Reading a minibinder's interface with a STAS/SEC14 domain-containing protein

The starting design is a helical minibinder of 90 residues, and the model cannot place it reliably on its target, a STAS/SEC14 domain-containing protein. All structures and outcomes here are computed, so experiments might show something different.

Target: MIDAVYFEFGLVEIYKYFVIVVMKEGITVKPEYNADLESLAEKYFKDKKFGYITNRKNSYAVNPMIYLKTSEIQNLVAFAVVSPDGMKATNLEVEKLFLKKPLKHFTNIEDAKIWIVEMIENPYSR

Starting design: SKKLLKKYKKAAEDLLEYLEEEYKGKGFYNDIKTMIDALIALSLEKLKKKKPKLIRIIRKMIKRFRKEGEKEAKDVLDKAEKIVNTFANN

In silico complex, binder last:
């Protein structure tokens, strides 16, 4: 872990190839939170590809309009959603409608990390 | 049509308002809110193109919430199902 940054919406841990985000219980993730991610991308990943991992430990809502803005971050290549239960995958089908980049669900964070690194090195890999 | 889409979105907004008033703080609230916000935000073009897929997704979520939700969610989910059936038939 390179750094950890606390925001209004939660905790962001910074790693070499990705960020790991834990959103606070009971919030609605809003499009304006994308400005914080843009700042992190500039500070920690300038001219480098990276991925976004959301570790869904808490219950929260997502305003899916955030994904339209997040899709515009050029060096952000892929999104991983980690939750302990695959039953949450139905909500992701709706969220995917707004995201213009790869999004994949995982039940453990280590598999998500591996997949993100693969997407950085070989974005068209099988 | 645009007029039917406006009616559908208004019904979804009314349901969201009811959900917030009655069920704020319940576990299923956040998942249903995400779905409703998505439906309100979708353009007419995406709604028309994705209609069969959207109906399947919404019905699957309603079915899941009925199994995982408390009895108090029944009224919200009955209203949501009525809206989805109206959308599917038009």
């Amino acid at each position: 872990m390179i750094d950890a940054v606390y925001f209004e919406f939660g905790l962001v841990e910074i790693y070499k190839y990705f960020v790991i985000v834990v959103m606070k219980e009971g919030i609605t993730v809003k499009p304006e939170y994308n400005a914080d991610l843009e700042s992190l991308a500039e500070k920690y990943f300038k001219d480098k590809k990276f991925g976004y991992i959301t570790n869904r430990k808490n219950s929260y809502a997502v305003n899916p309009m955030i994904y339209l803005k997040t899709s515009e971050i050029q060096n952000l290549v892929a999104f991983a959603v980690v939750s302990p239960d695959g039953m949450k995958a139905t909500n992701l089908e709706v969220e995917k409608l707004f995201l213009k980049k790869p999004l994949k669900h995982f039940t453990n964070i280590e598999d998500a990390k591996i997949w993100i690194v693969e997407m950085i090195e070989n974005p068209y890999s099988r | 049509s645009k007029k039917l889409l406006k009616k559908y979105k208004k019904a979804a907004e009314d349901l969201l308002e009811y959900l917030e008033e009655e069920y704020k703080g319940k576990g299923f609230y956040n998942d249903i809110k995400t779905m409703i916000d998505a439906l309100i935000a979708l353009s007419l073009e995406k709604l028309k193109k994705k209609k069969p897929k959207l109906i399947r997704i919404i019905r699957k979520m309603i079915k899941r919430f009925r199994k995982e939700g408390e009895k108090e969610a029944k009224d919200v989910l009955d209203k949501a199902e009525k809206i989805v059936n109206t959308f599917a038939n038009n």

Substitutions are always in the binder. Each mutant is built on, and compared with, the reference, meaning the best design so far.

1. Would we regret ordering A to F at position 38 in helix 2, with R to N at position 64 in helix 3? Neither original residue has a known partner. Result: probably, since predicted binding worsens. The mutant has no settled placement either, so contacts offer no explanation.

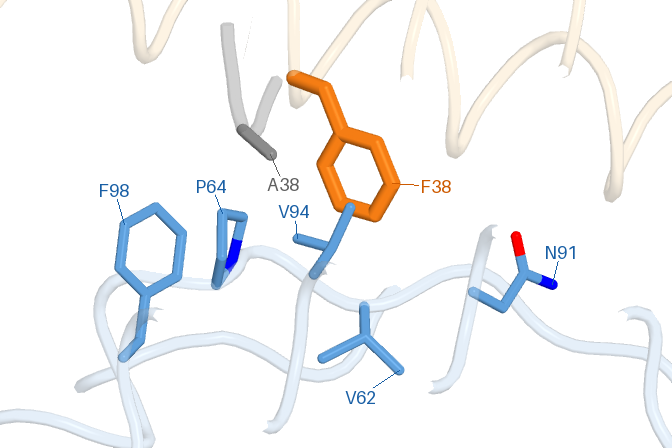
A to F at position 38 near target P64, V94 and F98, with the old side chain gray, the new one orange and target residues blue. Each close-up shows one of several predicted models, with close polar atoms joined by dashes; a bond that most other predictions lack is treated as absent in the text.

2. Do T to S at position 34 and I to V at position 57 leave affinity intact? Both trim helical residues whose contacts are unknown. Result: no, predicted affinity drops. The binder's placement remains uncertain.

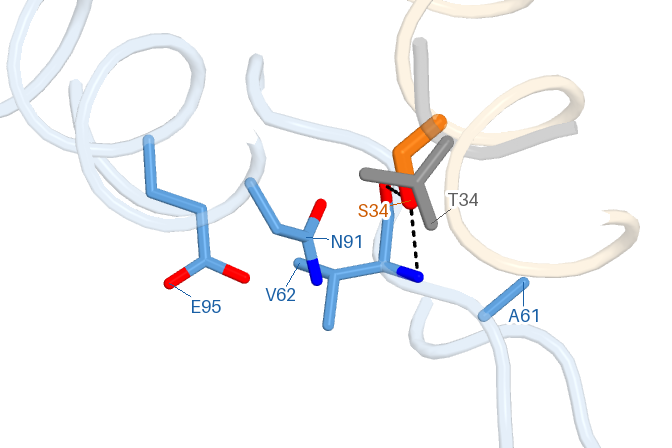
T to S at position 34, with target A61, V62 and N91.

3. How should we rate A to M at position 38 with A to W at position 41: helps, hurts or neutral? Neither helix 2 alanine has an established contact. Result: the pair hurts predicted binding. The added hydrophobic bulk yields no dependable docking.

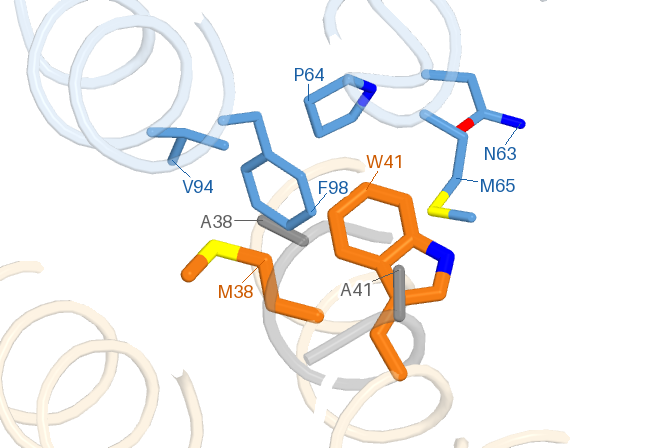
A to M at position 38 and A to W at position 41, with target P64, M65 and F98.

4. Would we regret ordering N to M at position 30, K to Y at 33, A to I at 38 and M to T at 61? Their original partners are likewise unknown. Result: probably, as modelled binding declines. Again there is no trustworthy interface to interpret, and the starting design remains the reference.

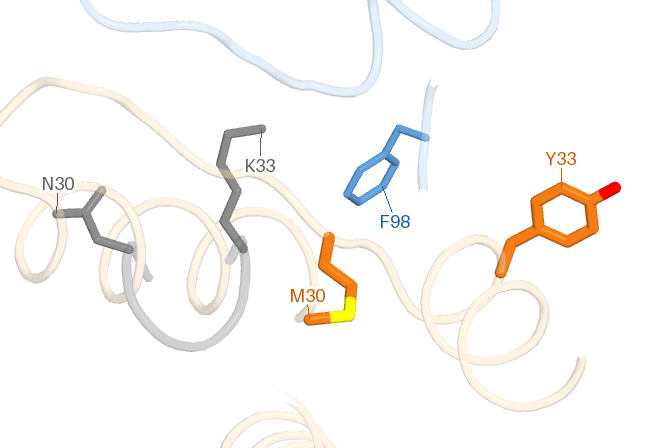
N to M at position 30 and K to Y at position 33, with target F98 and the old binder laid onto the new pose.

5. Is affinity unchanged by L to I at position 39 and A to V at position 41, two helix 2 sites without known partners? Result: no, predicted affinity rises greatly, and both are carried forward. The binder now docks, with V41 against target M65 and F98, while I39 makes no consistent contact. Valine plausibly suits that greasy patch, but isoleucine could act through the fold, so neither earns sole credit.

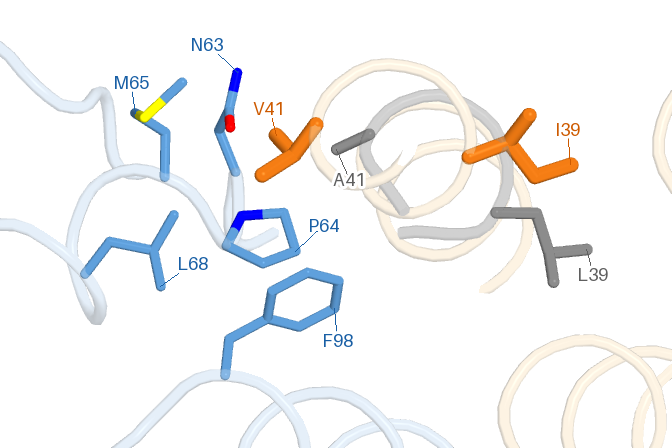
L to I at position 39 and A to V at position 41, with target M65, L68 and F98.

6. How do L to I at position 47 and K to A at position 50 rate? Loop residue L47 rests against target L68 and F98, while K50 in helix 3 lies along target L97 and hydrogen-bonds to its backbone. Result: they hurt predicted binding badly. I47 only grazes target L68, and A50 loses steady contact. Earlier branching and a shorter side chain probably leave this hydrophobic patch less covered.

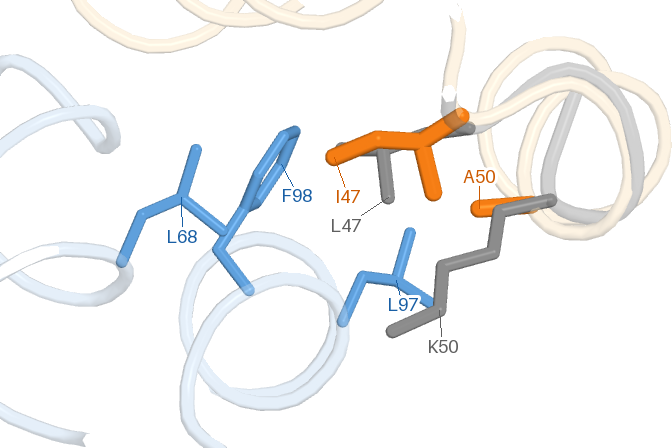
L to I at position 47 and K to A at position 50, with target L68, L97 and F98.

7. Would we regret ordering G to P at position 27, V to A at 41, L to K at 42 and R to A at 64? G27 brushes target S59, V41 meets target M65 and F98, L42 also meets F98, and R64 hydrogen-bonds to target T90. Result: very likely, for predicted binding is far worse. Reliable docking disappears. A stiffened loop, a charge beside target F98 or a lost hydrogen bond could each contribute.

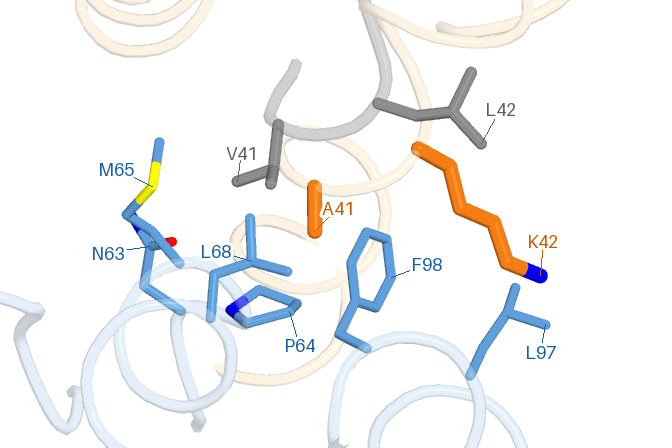
V to A at position 41 and L to K at position 42, with target M65 and F98 and the mutant laid onto the earlier pose.

8. Does E to L at position 45 leave affinity as it is? This loop glutamate sits against target M65 and L68. Result: no, predicted affinity increases, giving a new reference. Leucine keeps those partners and, in this arrangement, probably suits them better than a carboxylate does. Elsewhere, binder N30 gains a hydrogen bond to the backbone of target S59, though binder L47 leaves target L68.

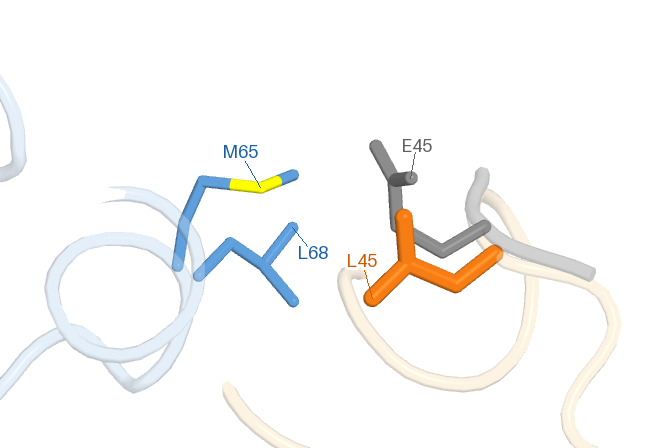
E to L at position 45, with target M65 and L68.

9. What rating goes to L to R at position 54 with R to H at position 64, both in helix 3? L54 nestles against target V94 and L97, and R64 hydrogen-bonds to target T90. Result: they hurt computed binding severely. R54 bonds to the backbone of target L97 but gives up V94, and H64 hardly reaches T90. The new bond apparently cannot repay a charge on hydrophobic ground and a shortened reach.

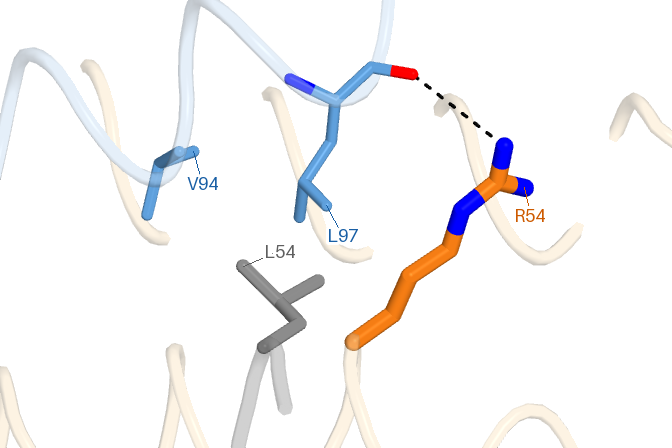
L to R at position 54, with target V94 and L97.

10. Would we regret ordering A to I at position 38, L to A at 42, L to F at 47 and I to V at 57? The first three touch target F98, and I57 touches target E93. Result: very likely, as predicted binding falls steeply. I38 meets target P64 and V94 instead, A42 loses contact, F47 keeps F98, and V57 adds L97. Binder D31 and T34 both leave target N91, suggesting that the reshaped core displaces helix 2.

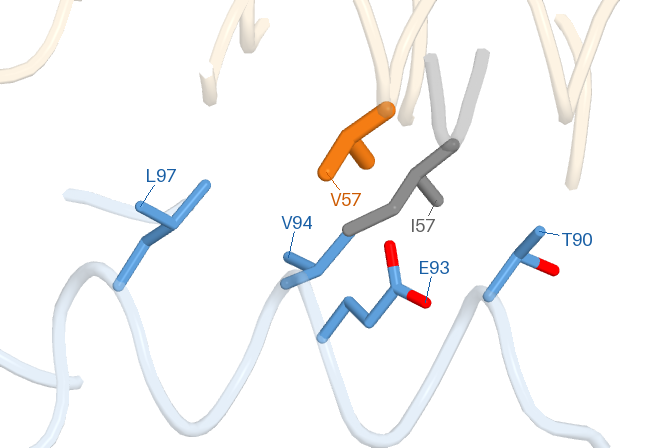
I to V at position 57, with target E93, V94 and L97.

11. Does affinity survive D to E at position 31? This helix 2 aspartate sits against target N91 and hydrogen-bonds to it. Result: no, predicted affinity drops sharply. Glutamate forms a salt bridge with target K88 but loses that hydrogen bond, and binder A38 and L42 come away from target F98. With the charge unchanged, the extra length is the likely problem.

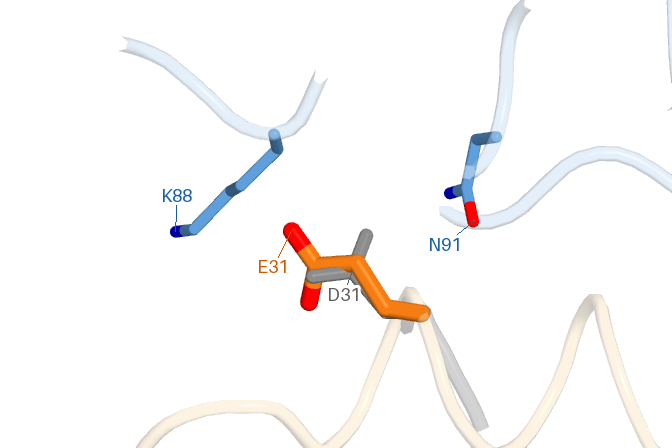
D to E at position 31, with target K88 and N91.

12. Does D to E at position 37 help, hurt or do neither? The aspartate, in helix 2, lies beside target N63. Result: it hurts predicted binding. Glutamate keeps N63 and reaches target T28, but binder N30 loses packing with target A61, as do D31 and T34 with target N91. The longer acid may nudge the helix out of position.

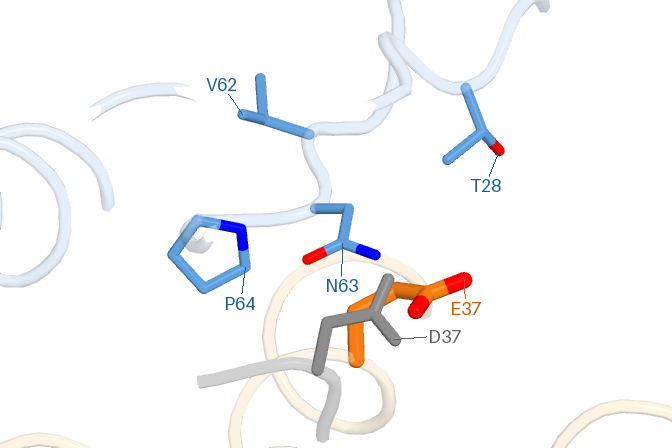
D to E at position 37, with target T28 and N63.

13. Would we regret ordering D to S at position 31, L to F at 42, K to F at 50 and R to N at 64? The old residues engage target N91, F98, L97 and T90, respectively. Result: very likely, because modelled binding is much worse. S31 retains the hydrogen bond to target N91 without the snug fit, F50 skims target L97, and F42 and N64 make no lasting contact. With all these sites weakened, blame cannot be divided.

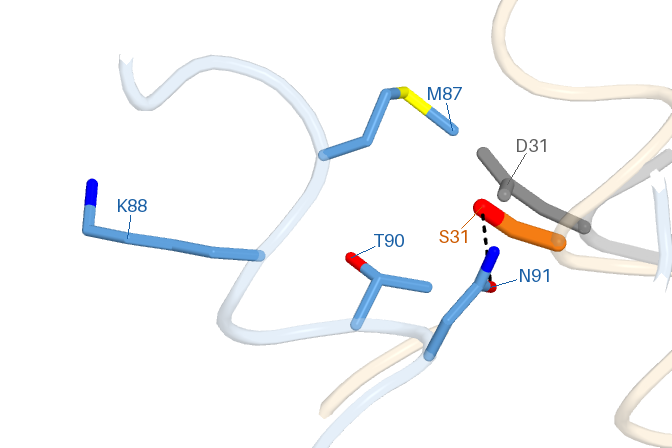
D to S at position 31, with target K88 and N91.

14. Is affinity unchanged by G to K at position 27, D to L at 37, L to E at 45 and K to I at 50? G27 grazes target S59, D37 meets target N63, L45 covers target M65 and L68, and K50 bonds to the backbone of target L97. Result: no, predicted affinity increases, and this mutant becomes the reference. L37 keeps target N63, and I50 spans L97 and F98. K27 and E45 make no steady contact, while binder L44 and L47 take over target M65. Added hydrophobic packing may explain the gain, although no substitution is isolated.

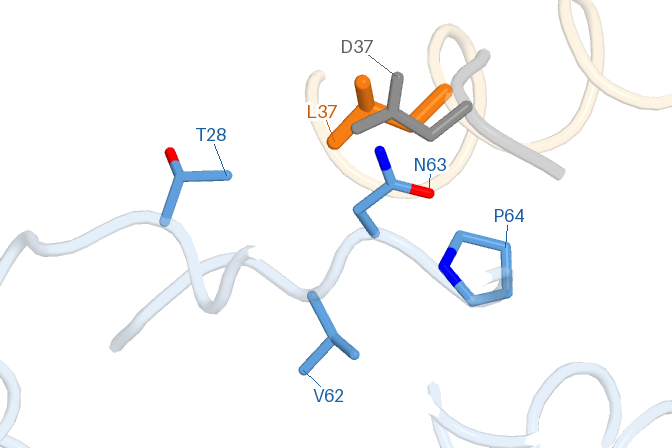
D to L at position 37, with target T28, N63 and P64.

15. How should we rate V to A at position 41 with L to H at position 44? V41 contacts target M65 and F98, and loop residue L44 contacts M65. Result: the pair helps predicted binding and is kept. Both new residues retain those partners, while binder L47 gains target F98 and binder M61 gains target N91. Perhaps the helices settle closer; valine, at least, is dispensable here.

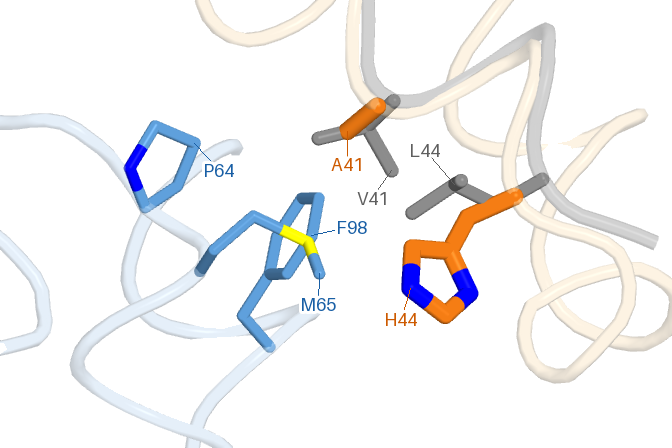
V to A at position 41 and L to H at position 44, with target M65 and F98.

16. Would we regret ordering K to R at position 33, A to L at 38, L to F at 54 and F to M at 65? K33 hydrogen-bonds to target T28, A38 brushes target P64 and V94, L54 meets target L97 and F98, and F65 grazes target N91. Result: very likely, as predicted binding deteriorates greatly. R33 adds backbone bonds to target G26 and I27, L38 meets target P64 and F98, F54 keeps its partners, and the new methionine has none. Binder A41 and I50 both lose target F98, so crowding may outweigh the additions.

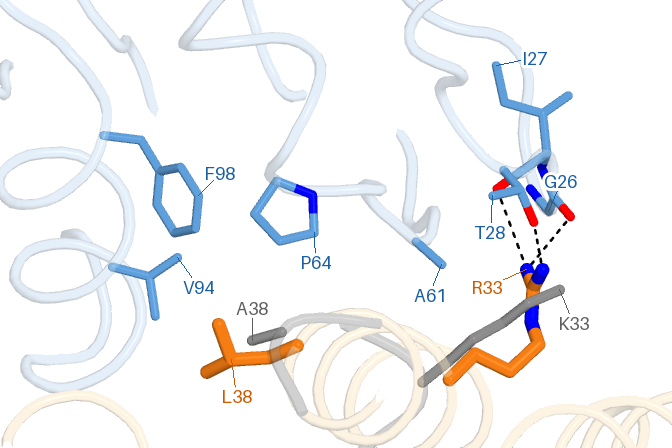
K to R at position 33 and A to L at position 38, with target I27, T28, P64 and F98.

The best design overall is mutant 15, which docks confidently and is predicted to bind far better than the start. It differs from the start by binder K27, L37, I39, H44 and I50.

Final design: SKKLLKKYKKAAEDLLEYLEEEYKGKKFYNDIKTMILAIIALSHEKLKKIKPKLIRIIRKMIKRFRKEGEKEAKDVLDKAEKIVNTFANN

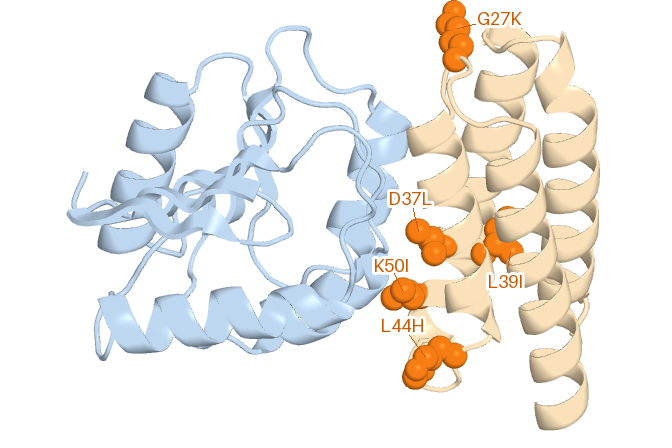
The final complex, with the target pale blue, the binder pale orange and side chains that differ from the start as orange spheres.

What does this target want? The predictions favor close, mostly aliphatic coverage of target M65, L68, L97 and F98, supplied by binder A41, L47, I50 and L54, with H44 alongside. Binder I57 and M61 extend that surface toward target E93 and V94, and L37 rests on target N63.

Around this core, they favor polar side chains of matching reach. Binder N30, K33 and T34 hydrogen-bond to target S59, T28 and the V62 backbone, respectively. Binder D31 bonds to target N91, K60 pairs with target E93, and R64 reaches target T90 despite the like charge of K88 nearby.

The clearest thing to avoid is lengthening an acid at position 31 or 37, since each substitution alone weakens predicted binding. Enlarging A38, shortening R64, replacing L42 and putting a charge at position 54 also look unfavorable, though each is seen only alongside other substitutions.